# Side-chain swaps in a nanobody against Stage VI sporulation protein F

The target was the bacterial Stage VI sporulation protein F.

Target sequence: MDIKGKIEEIVERVKADKDFSSKFMSDPVKAVESVIGIDLPDAQINALIDGVKAKLTADKAGDMLGSIKKLF

Starting nanobody, numbered sequentially along the chain: EVQLVESGGGTVQPGGSLRLSCEVSGTTRIIFAMGWDRQAPGKQRELVATIELFDPPEYADSVKGRFAISRDKDKNTVYLEMNNLKPEDTAVYYCDVRLLDARVMVEHRSWGQGTQVTVSS

The two are predicted to dock like this:
Amino acid sequence: MDIKGKIEEIVERVKADKDFSSKFMSDPVKAVESVIGIDLPDAQINALIDGVKAKLTADKAGDMLGSIKKLF
Amino acid sequence: EVQLVESGGGTVQPGGSLRLSCEVSGTTRIIFAMGWDRQAPGKQRELVATIELFDPPEYADSVKGRFAISRDKDKNTVYLEMNNLKPEDTAVYYCDVRLLDARVMVEHRSWGQGTQVTVSS
């Protein structure tokens, strides 16, 4: 699975799984690490977290309400 | 702006060894692949070795078993150990980095300035 696929997996879990969504909001580093399964430097983990947040914002631009907005 | 600093090139006799390094800095993007290309005079640039986040290293057939690529996770540095060098390995070697701007899901590719490797008797 490539890096784009990992980002998409995290995004879909945040949308669909309330337990994972709560984990992502409280400790996004651990949430991301649980999906990607490899160690990355902190800067790259933060870039991945930022990408997940940006994708969630973009996806809500036509269909999602208030709870997704509060992630940002 | 991303910066790539290459080092380790030089002149060696056939059968010799060199170690190239490339340090990547100045970016907040995800570095999802690091590697080395080379270009000999009058030839097309070719992939020598690459290492990606989730896959084992890959090598061009011509260098397999002689070259080893590795990555320093803590420093965003990639290395190429070149052993049993041959005259046909003579080329400019370029650090080759692929980045993902995850906020827009756009890939970017960047090359270093190149370092000369010369194998001659």
């Amino acid at each position: 699975m490539d890096i784009k696929g990992k980002i998409e997996e995290i995004v879909e879990r945040v949308k669909a799984d309330k337990d994972f969504s709560s984990k992502f909001m409280s400790d996004p580093v651990k949430a991301v690490e649980s999906v990607i399964g490899i160690d990355l430097p902190d800067a790259q983990i933060n870039a991945l977290i930022d990408g997940v947040k940006a994708k969630l914002t973009a996806d809500k631009a036509g269909d999602m309400l208030g709870s997704i907005k509060k992630l940002f | 702006e991303v910066q790539l600093v290459e080092s380790g090139g030089g002149t060696v006799q056939p059968g010799g060894s060199l170690r190239l390094s490339c340090e990547v800095s100045g970016t907040t993007r995800i570095i999802f692949a690091m590697g080395w290309d080379r270009q000999a005079p009058g030839k097309q640039r070719e992939l020598v070795a690459t290492i990606e986040l989730f896959d084992p290293p890959e090598y061009a057939d011509s260098v397999k078993g002689r070259f080893a690529i590795s990555r320093d996770k803590d420093k965003n540095t990639v290395y190429l150990e070149m052993n049993n060098l041959k005259p046909e390995d003579t080329a400019v070697y370029y650090c080759d980095v692929r980045l993902l701007d995850a906020r827009v899901m756009v890939e970017h590719r960047s090359w270093g300035q190149g370092t000369q490797v010369t194998v001659s008797s």

All structures and outcomes below were computed, and none was confirmed by experiment.

Step 1. Leu53Val in CDR2 was paired with Leu100His in CDR3. The binder's Leu53 had rested against target Ile3 and Leu40, and its Leu100 against target Ile3 and Lys4. The variant was predicted to bind worse and was dropped, so the starting design remained the parent, the best design so far. No reliable binding pose emerged. Shortening one leucine and making the other polar may have weakened the hydrophobic cover over Ile3, but neither swap could be blamed individually.

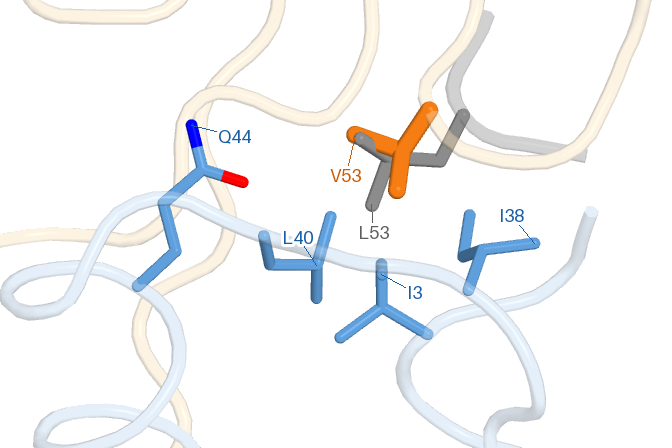
Leu53Val near target Ile3, Ile38, Leu40 and Gln44, with the old side chain in gray, the new one in orange and target residues in blue. Here and below, any dashes link polar atoms that lie close in one sampled model; some don't hold up in repeat predictions, and the text doesn't count them.

Step 2. Ile30Phe changed a CDR1 residue that had contacted target Ile3, Ala47 and Leu48. With this swap, the binder was predicted to bind more strongly, and it became the parent. Phe30 kept Ile3 and Leu48 and reached Leu40 and Gln44 in place of Ala47, while the backbone of binder Ile31 gained a hydrogen bond to Gln44. The broad ring probably covered this hydrophobic patch more fully, outweighing the contacts that CDR2 lost with target Leu40 and Asp2.

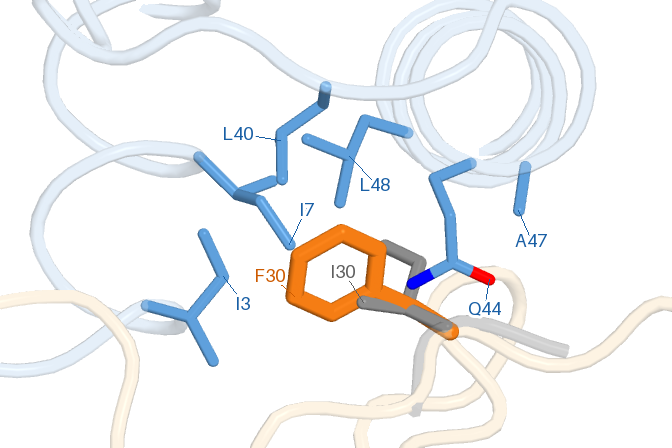
Ile30Phe among target Ile3, Leu40, Gln44, Ala47 and Leu48.

Step 3. Phe30Leu exchanged the ring lying against target Ile3, Leu40, Gln44 and Leu48 for a branched aliphatic side chain. Predicted affinity sank below the parent's, and Phe30 stayed. The model could not place the variant with confidence. Leucine is also hydrophobic, so the size and flat shape of phenylalanine seemed to matter as well.

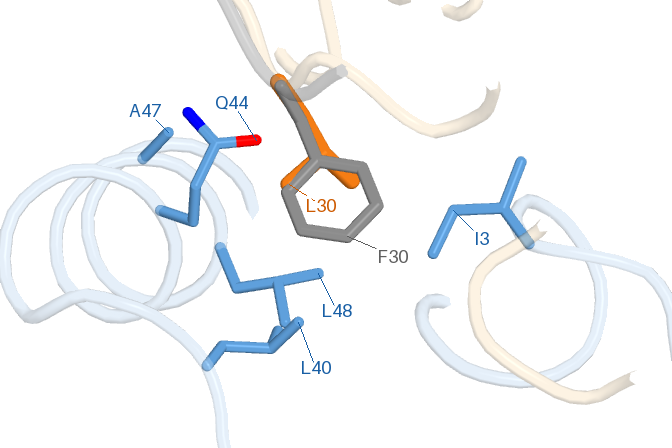
Phe30Leu beside target Ile3, Leu40, Gln44 and Leu48.

Step 4. Phe54Ser replaced a CDR2 ring that had touched target Met1, Lys6, Ile36 and Ile38. Once the swap was made, binding was expected to be better, and Ser54 was carried forward. Serine only grazed Met1 and Ile38, and binder Phe32 lost its contact with target Ile3. Fewer contacts did not explain a gain, though the bulky ring may have hindered the seating of the other loops.

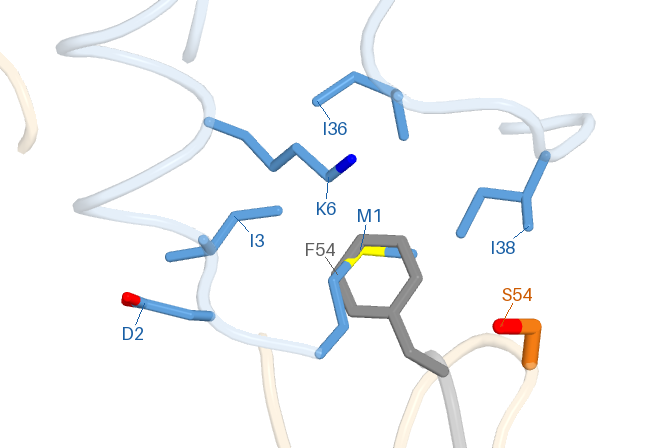
Phe54Ser near target Met1, Lys6, Ile36 and Ile38.

Step 5. Phe30Ile restored the original CDR1 residue, now alongside Ser54, where the ring had met target Ile3, Leu40, Gln44 and Leu48. The result was likely a far poorer binder than the parent and was discarded. Ile30 reached only Ala47. The binder lost the hydrogen bond from Ile31 to target Gln44 and the contact between Arg103 and target Asp50. Its Phe32, Leu53 and Leu100 picked up contacts with Ile3, but these apparently could not stand in for the ring.

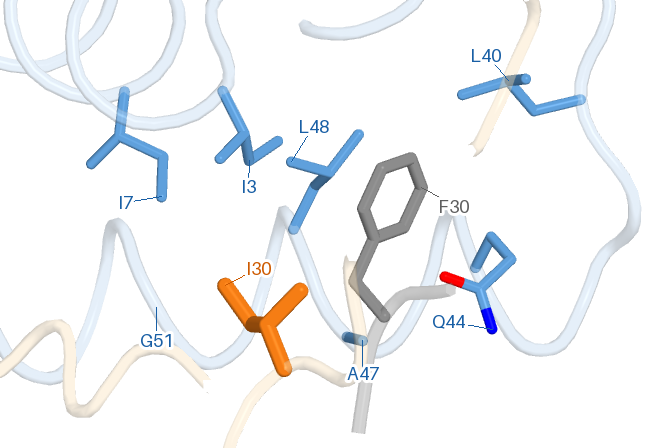
Phe30Ile with target Ile3, Leu40, Gln44, Ala47 and Leu48.

Step 6. Ala102Asn enlarged a CDR3 residue that had lightly brushed target Ile7, Ala47 and Gly51. The variant was dropped, with far worse predicted binding. It had no dependable pose. Alanine and glycine let a helix approach closely, so a larger, polar amide may have lacked both room and hydrogen-bonding partners there.

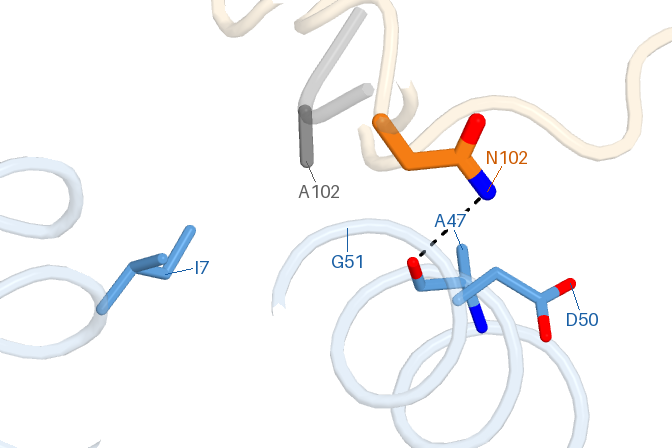
Ala102Asn facing target Ile7, Ala47, Asp50 and Gly51.

Step 7. Ile31Asn in CDR1 came with Leu100Phe in CDR3. Binder Ile31 had made a backbone hydrogen bond to target Gln44, and Leu100 had leaned on target Lys4. Edited this way, the binder was expected to bind far less strongly, and the parent stood. The modelled complex was too uncertain to read. Asparagine could have disturbed the loop carrying Phe30, or the new ring could have crowded Lys4, but the pair left the cause open.

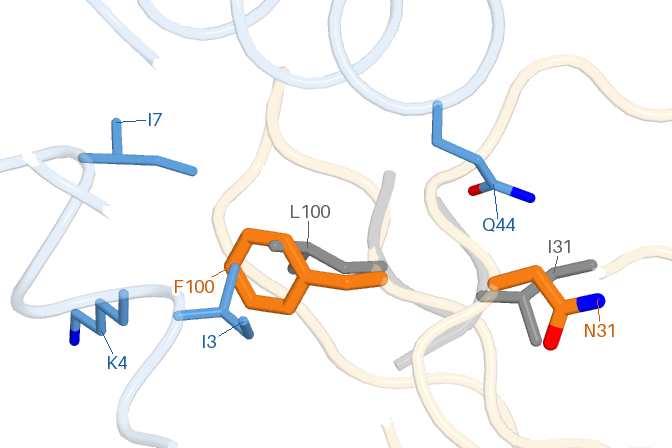
Leu100Phe and Ile31Asn near target Ile3, Lys4, Ile7 and Gln44.

Step 8. Glu52Asp in CDR2 was combined with Val106Glu in CDR3. Neither old residue had touched the target consistently. Predicted affinity rose above the parent's, and both swaps were kept. Asp52 made only glancing contact with target Met1, and Glu106 made no steady contact. The interface offered no clear explanation, and neither swap could be credited alone.

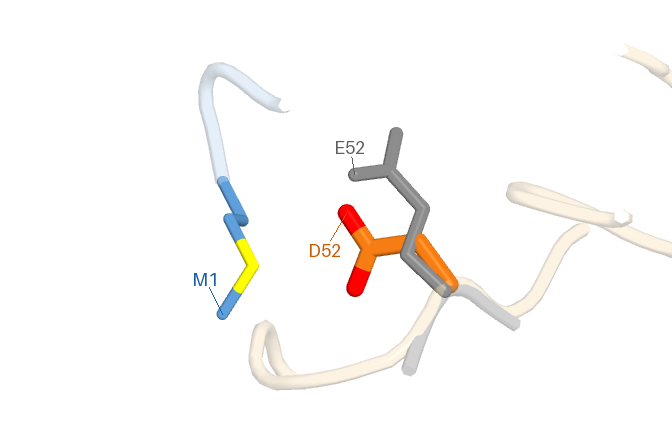
Glu52Asp near target Met1.

Step 9. Phe30Ile was made in the parent carrying Asp52 and Glu106, where the ring still spanned target Ile3, Leu40, Gln44 and Leu48. Binding was predicted to be much poorer, so Phe30 was retained. Ile30 touched only Ala47 and Leu48, and binder Arg103 lost target Asp50. Binder Asn76 gained a hydrogen bond to Gln44, while Ser54 and Ala102 settled against target Met1 and Gly51. These scattered additions seemingly did not repay the loss of one central hydrophobic anchor.

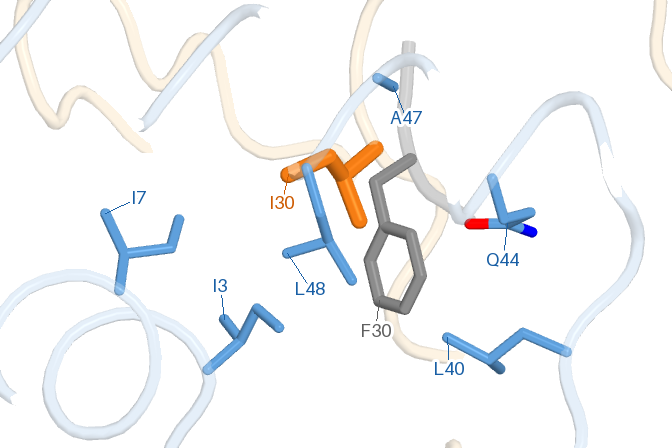
Phe30Ile amid target Ile3, Leu40, Gln44, Ala47 and Leu48.

Step 10. Thr28Lys put a long, positively charged side chain at a CDR1 position that had skimmed target Ala47. The variant was likely on par with the parent in predicted binding and was not adopted. Lys28 skimmed the same alanine and found no charged partner, suggesting that this position lay at the rim and faced mostly solvent.

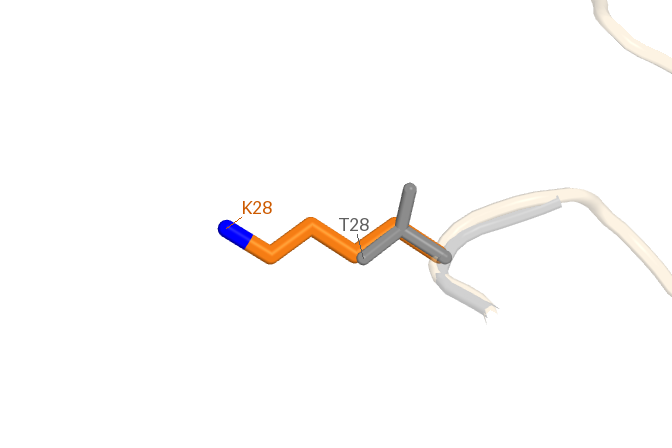
Thr28Lys, with no target residue close enough to be drawn.

Step 11. Ser54Pro in CDR2 accompanied Leu100Thr in CDR3. Binder Ser54 had just reached target Met1, and Leu100 had lain against target Lys4. The variant was modelled as binding far worse and was dropped. No trustworthy pose was found. Proline restricts the backbone, and threonine offers less hydrocarbon to lie along a lysine, so either could have contributed. Like the earlier swaps at position 100, this one had a companion that obscured its effect.

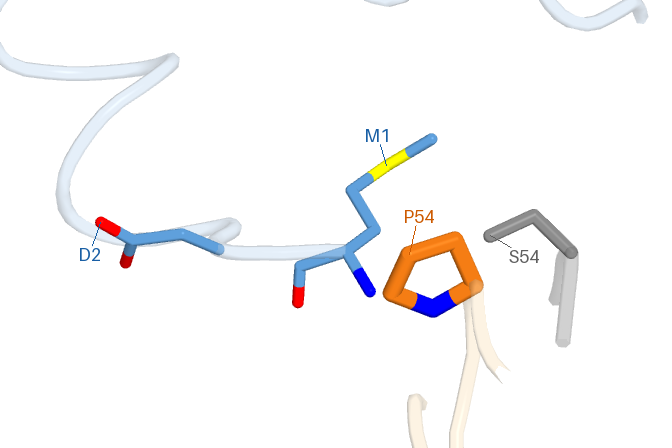
Ser54Pro near target Met1 and Asp2, with the variant laid onto the parent's pose.

Step 12. Ala102Gly removed the CDR3 methyl group that had sat in light contact with target Ile7, Ala47 and Gly51. The binder was then predicted to bind less strongly, and Ala102 stayed. Gly102 lay loosely by Gly51, Ala54 and Lys55. Binder Phe30 traded target Leu40 for Ile7 and Ala47, and Phe32 gained target Lys4, while Leu100 lost Lys4 and Arg103 lost Asp50. Together with the asparagine result, this suggested that alanine was small enough to fit yet held the loop in place better than flexible glycine.

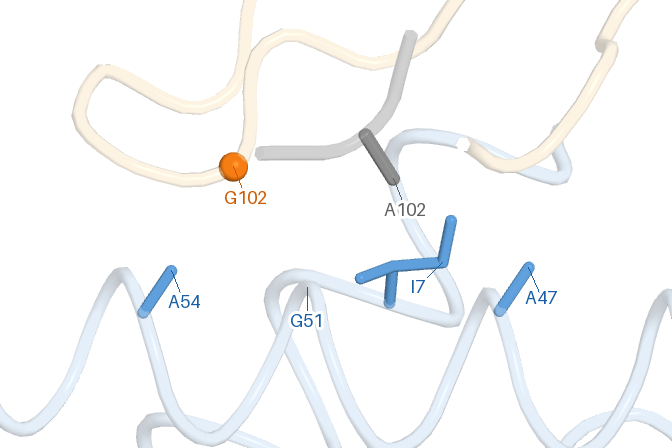
Ala102Gly opposite target Ile7, Ala47, Gly51 and Ala54.

Step 13. Phe32Gly removed a CDR1 ring that had no lasting target contact in this parent. The variant's computed affinity climbed above the parent's, and it became the new parent. Gly32 made no steady contact either, but binder Leu53 regained target Leu40. Binder Glu107 lost its salt bridge to target Lys4, so that ion pair appeared dispensable. The benefit was probably indirect, perhaps from giving neighboring side chains room to settle.

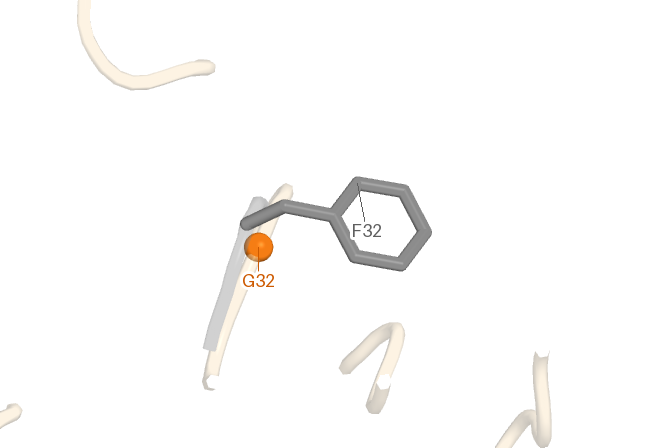
Phe32Gly, with no target residue near enough to be drawn.

Step 14. Phe30Ile was tried with Gly32 in place, at a ring that continued to contact target Ile3, Leu40, Gln44 and Leu48. With this swap, predicted binding was far poorer, and the parent was unchanged. The variant could not be positioned reliably on the target. The accumulated swaps had evidently not relieved the binder's dependence on the ring.

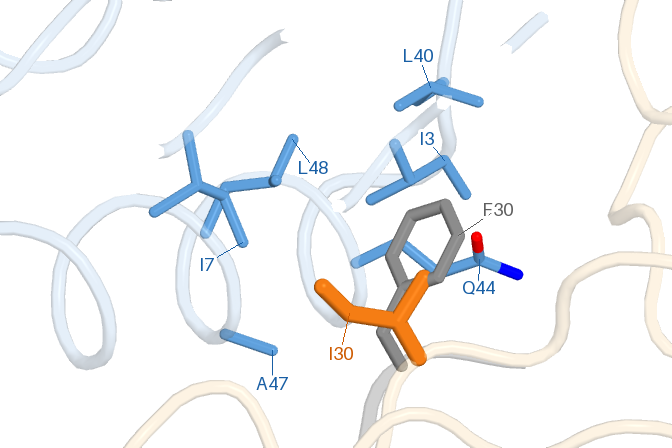
Phe30Ile next to target Ile3, Ile7, Leu40, Gln44 and Leu48.

Step 15. Thr28His in CDR1 was paired with Ser54Ala in CDR2. The old residues had made slight contact with target Ala47 and Ile38, respectively. The variant was predicted to bind about as well as the parent, and neither swap was carried forward. His28 still grazed Ala47, and Ala54 grazed target Met1. Unless the two effects cancelled, position 28 was tolerant and position 54 did not need the serine hydroxyl.

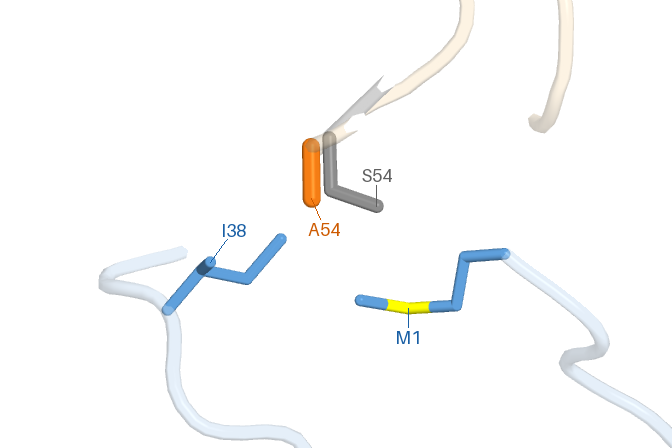
Ser54Ala near target Met1 and Ile38.

Step 16. Phe30Glu introduced a negative charge where the CDR1 ring had covered target Ile3, Leu40, Gln44 and Leu48. The variant was rejected, with far worse predicted binding. Its placement on the target was uncertain. Glutamate lacks the broad nonpolar face of phenylalanine, and burying a carboxylate among leucines and isoleucine would probably cost hydration with little in return.

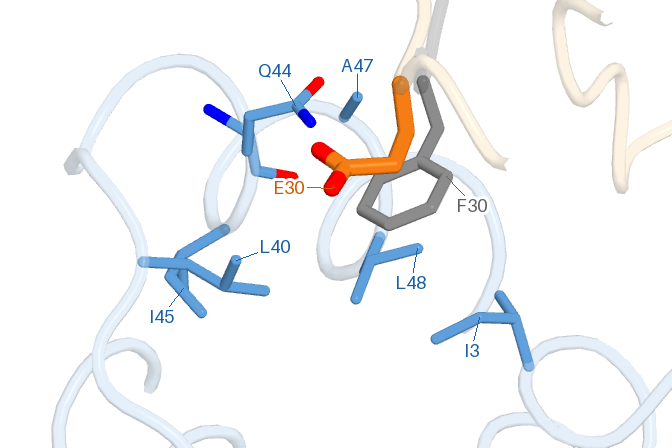
Phe30Glu among target Ile3, Leu40, Gln44 and Leu48, with the variant laid onto the parent's pose.

Step 17. Arg103Asn shortened a CDR3 side chain that had lain against target Asp50 and Ala54. So edited, the binder was expected to bind less strongly, and Arg103 was kept. Asn103 held on to Ala54 but lost Asp50. Arginine's reach, and perhaps its positive charge near the aspartate, seemed useful, although no salt bridge was evident.

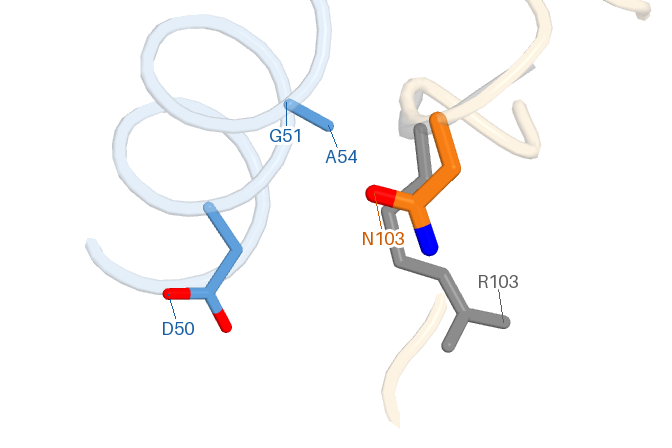
Arg103Asn beside target Asp50, Gly51 and Ala54.

The best design was the parent from step 13, carrying Ile30Phe, Phe32Gly, Glu52Asp, Phe54Ser and Val106Glu. It had a confidently modelled interface and was predicted to bind far better than the start.

Final sequence: EVQLVESGGGTVQPGGSLRLSCEVSGTTRFIGAMGWDRQAPGKQRELVATIDLSDPPEYADSVKGRFAISRDKDKNTVYLEMNNLKPEDTAVYYCDVRLLDARVMEEHRSWGQGTQVTVSS

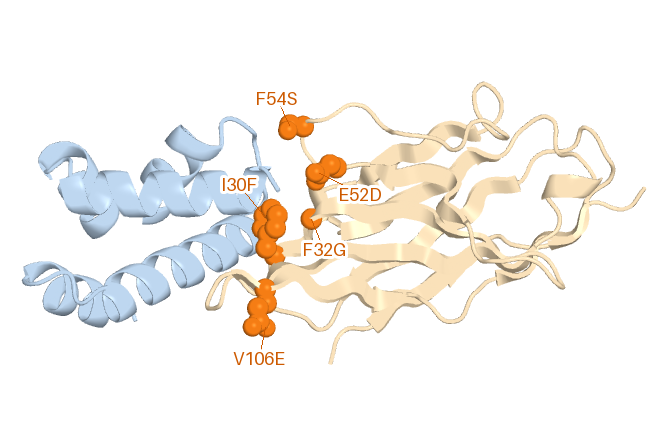
The whole final complex, with the target in pale blue, the binder in pale orange and the side chains that differ from the start as orange spheres.

For this target, the predictions favored above all an aromatic anchor at binder position 30, spanning target Ile3, Leu40, Gln44 and Leu48. Isoleucine, leucine and glutamate all fared worse than phenylalanine. Around that anchor, the backbone of binder Ile31 hydrogen-bonded to target Gln44, Leu53 covered target Ile38 and Leu40, and framework Lys73 hydrogen-bonded to the backbone of target Asp39.

In CDR3, the favored design laid nonpolar side chains along the target's first helix: Leu100 against Ile3 and Lys4, and Met105 against Lys4, Ile7 and Glu8, with a backbone hydrogen bond to Lys4. Binder Glu107 also touched Lys4. Keeping Leu100 looked prudent, though it was never changed alone, and positions 73, 105 and 107 went untested. Against the helix bearing target Asp50 and Ala54, the predictions preferred a compact alanine at binder position 102 and a long arginine at 103.

Position 28 appeared tolerant, and Asp52 and Glu106 were favored only as a pair. The predictions argued against bulky rings at 32 and 54, where glycine and serine did better, against either asparagine or glycine at 102, and most consistently against giving up the ring at 30.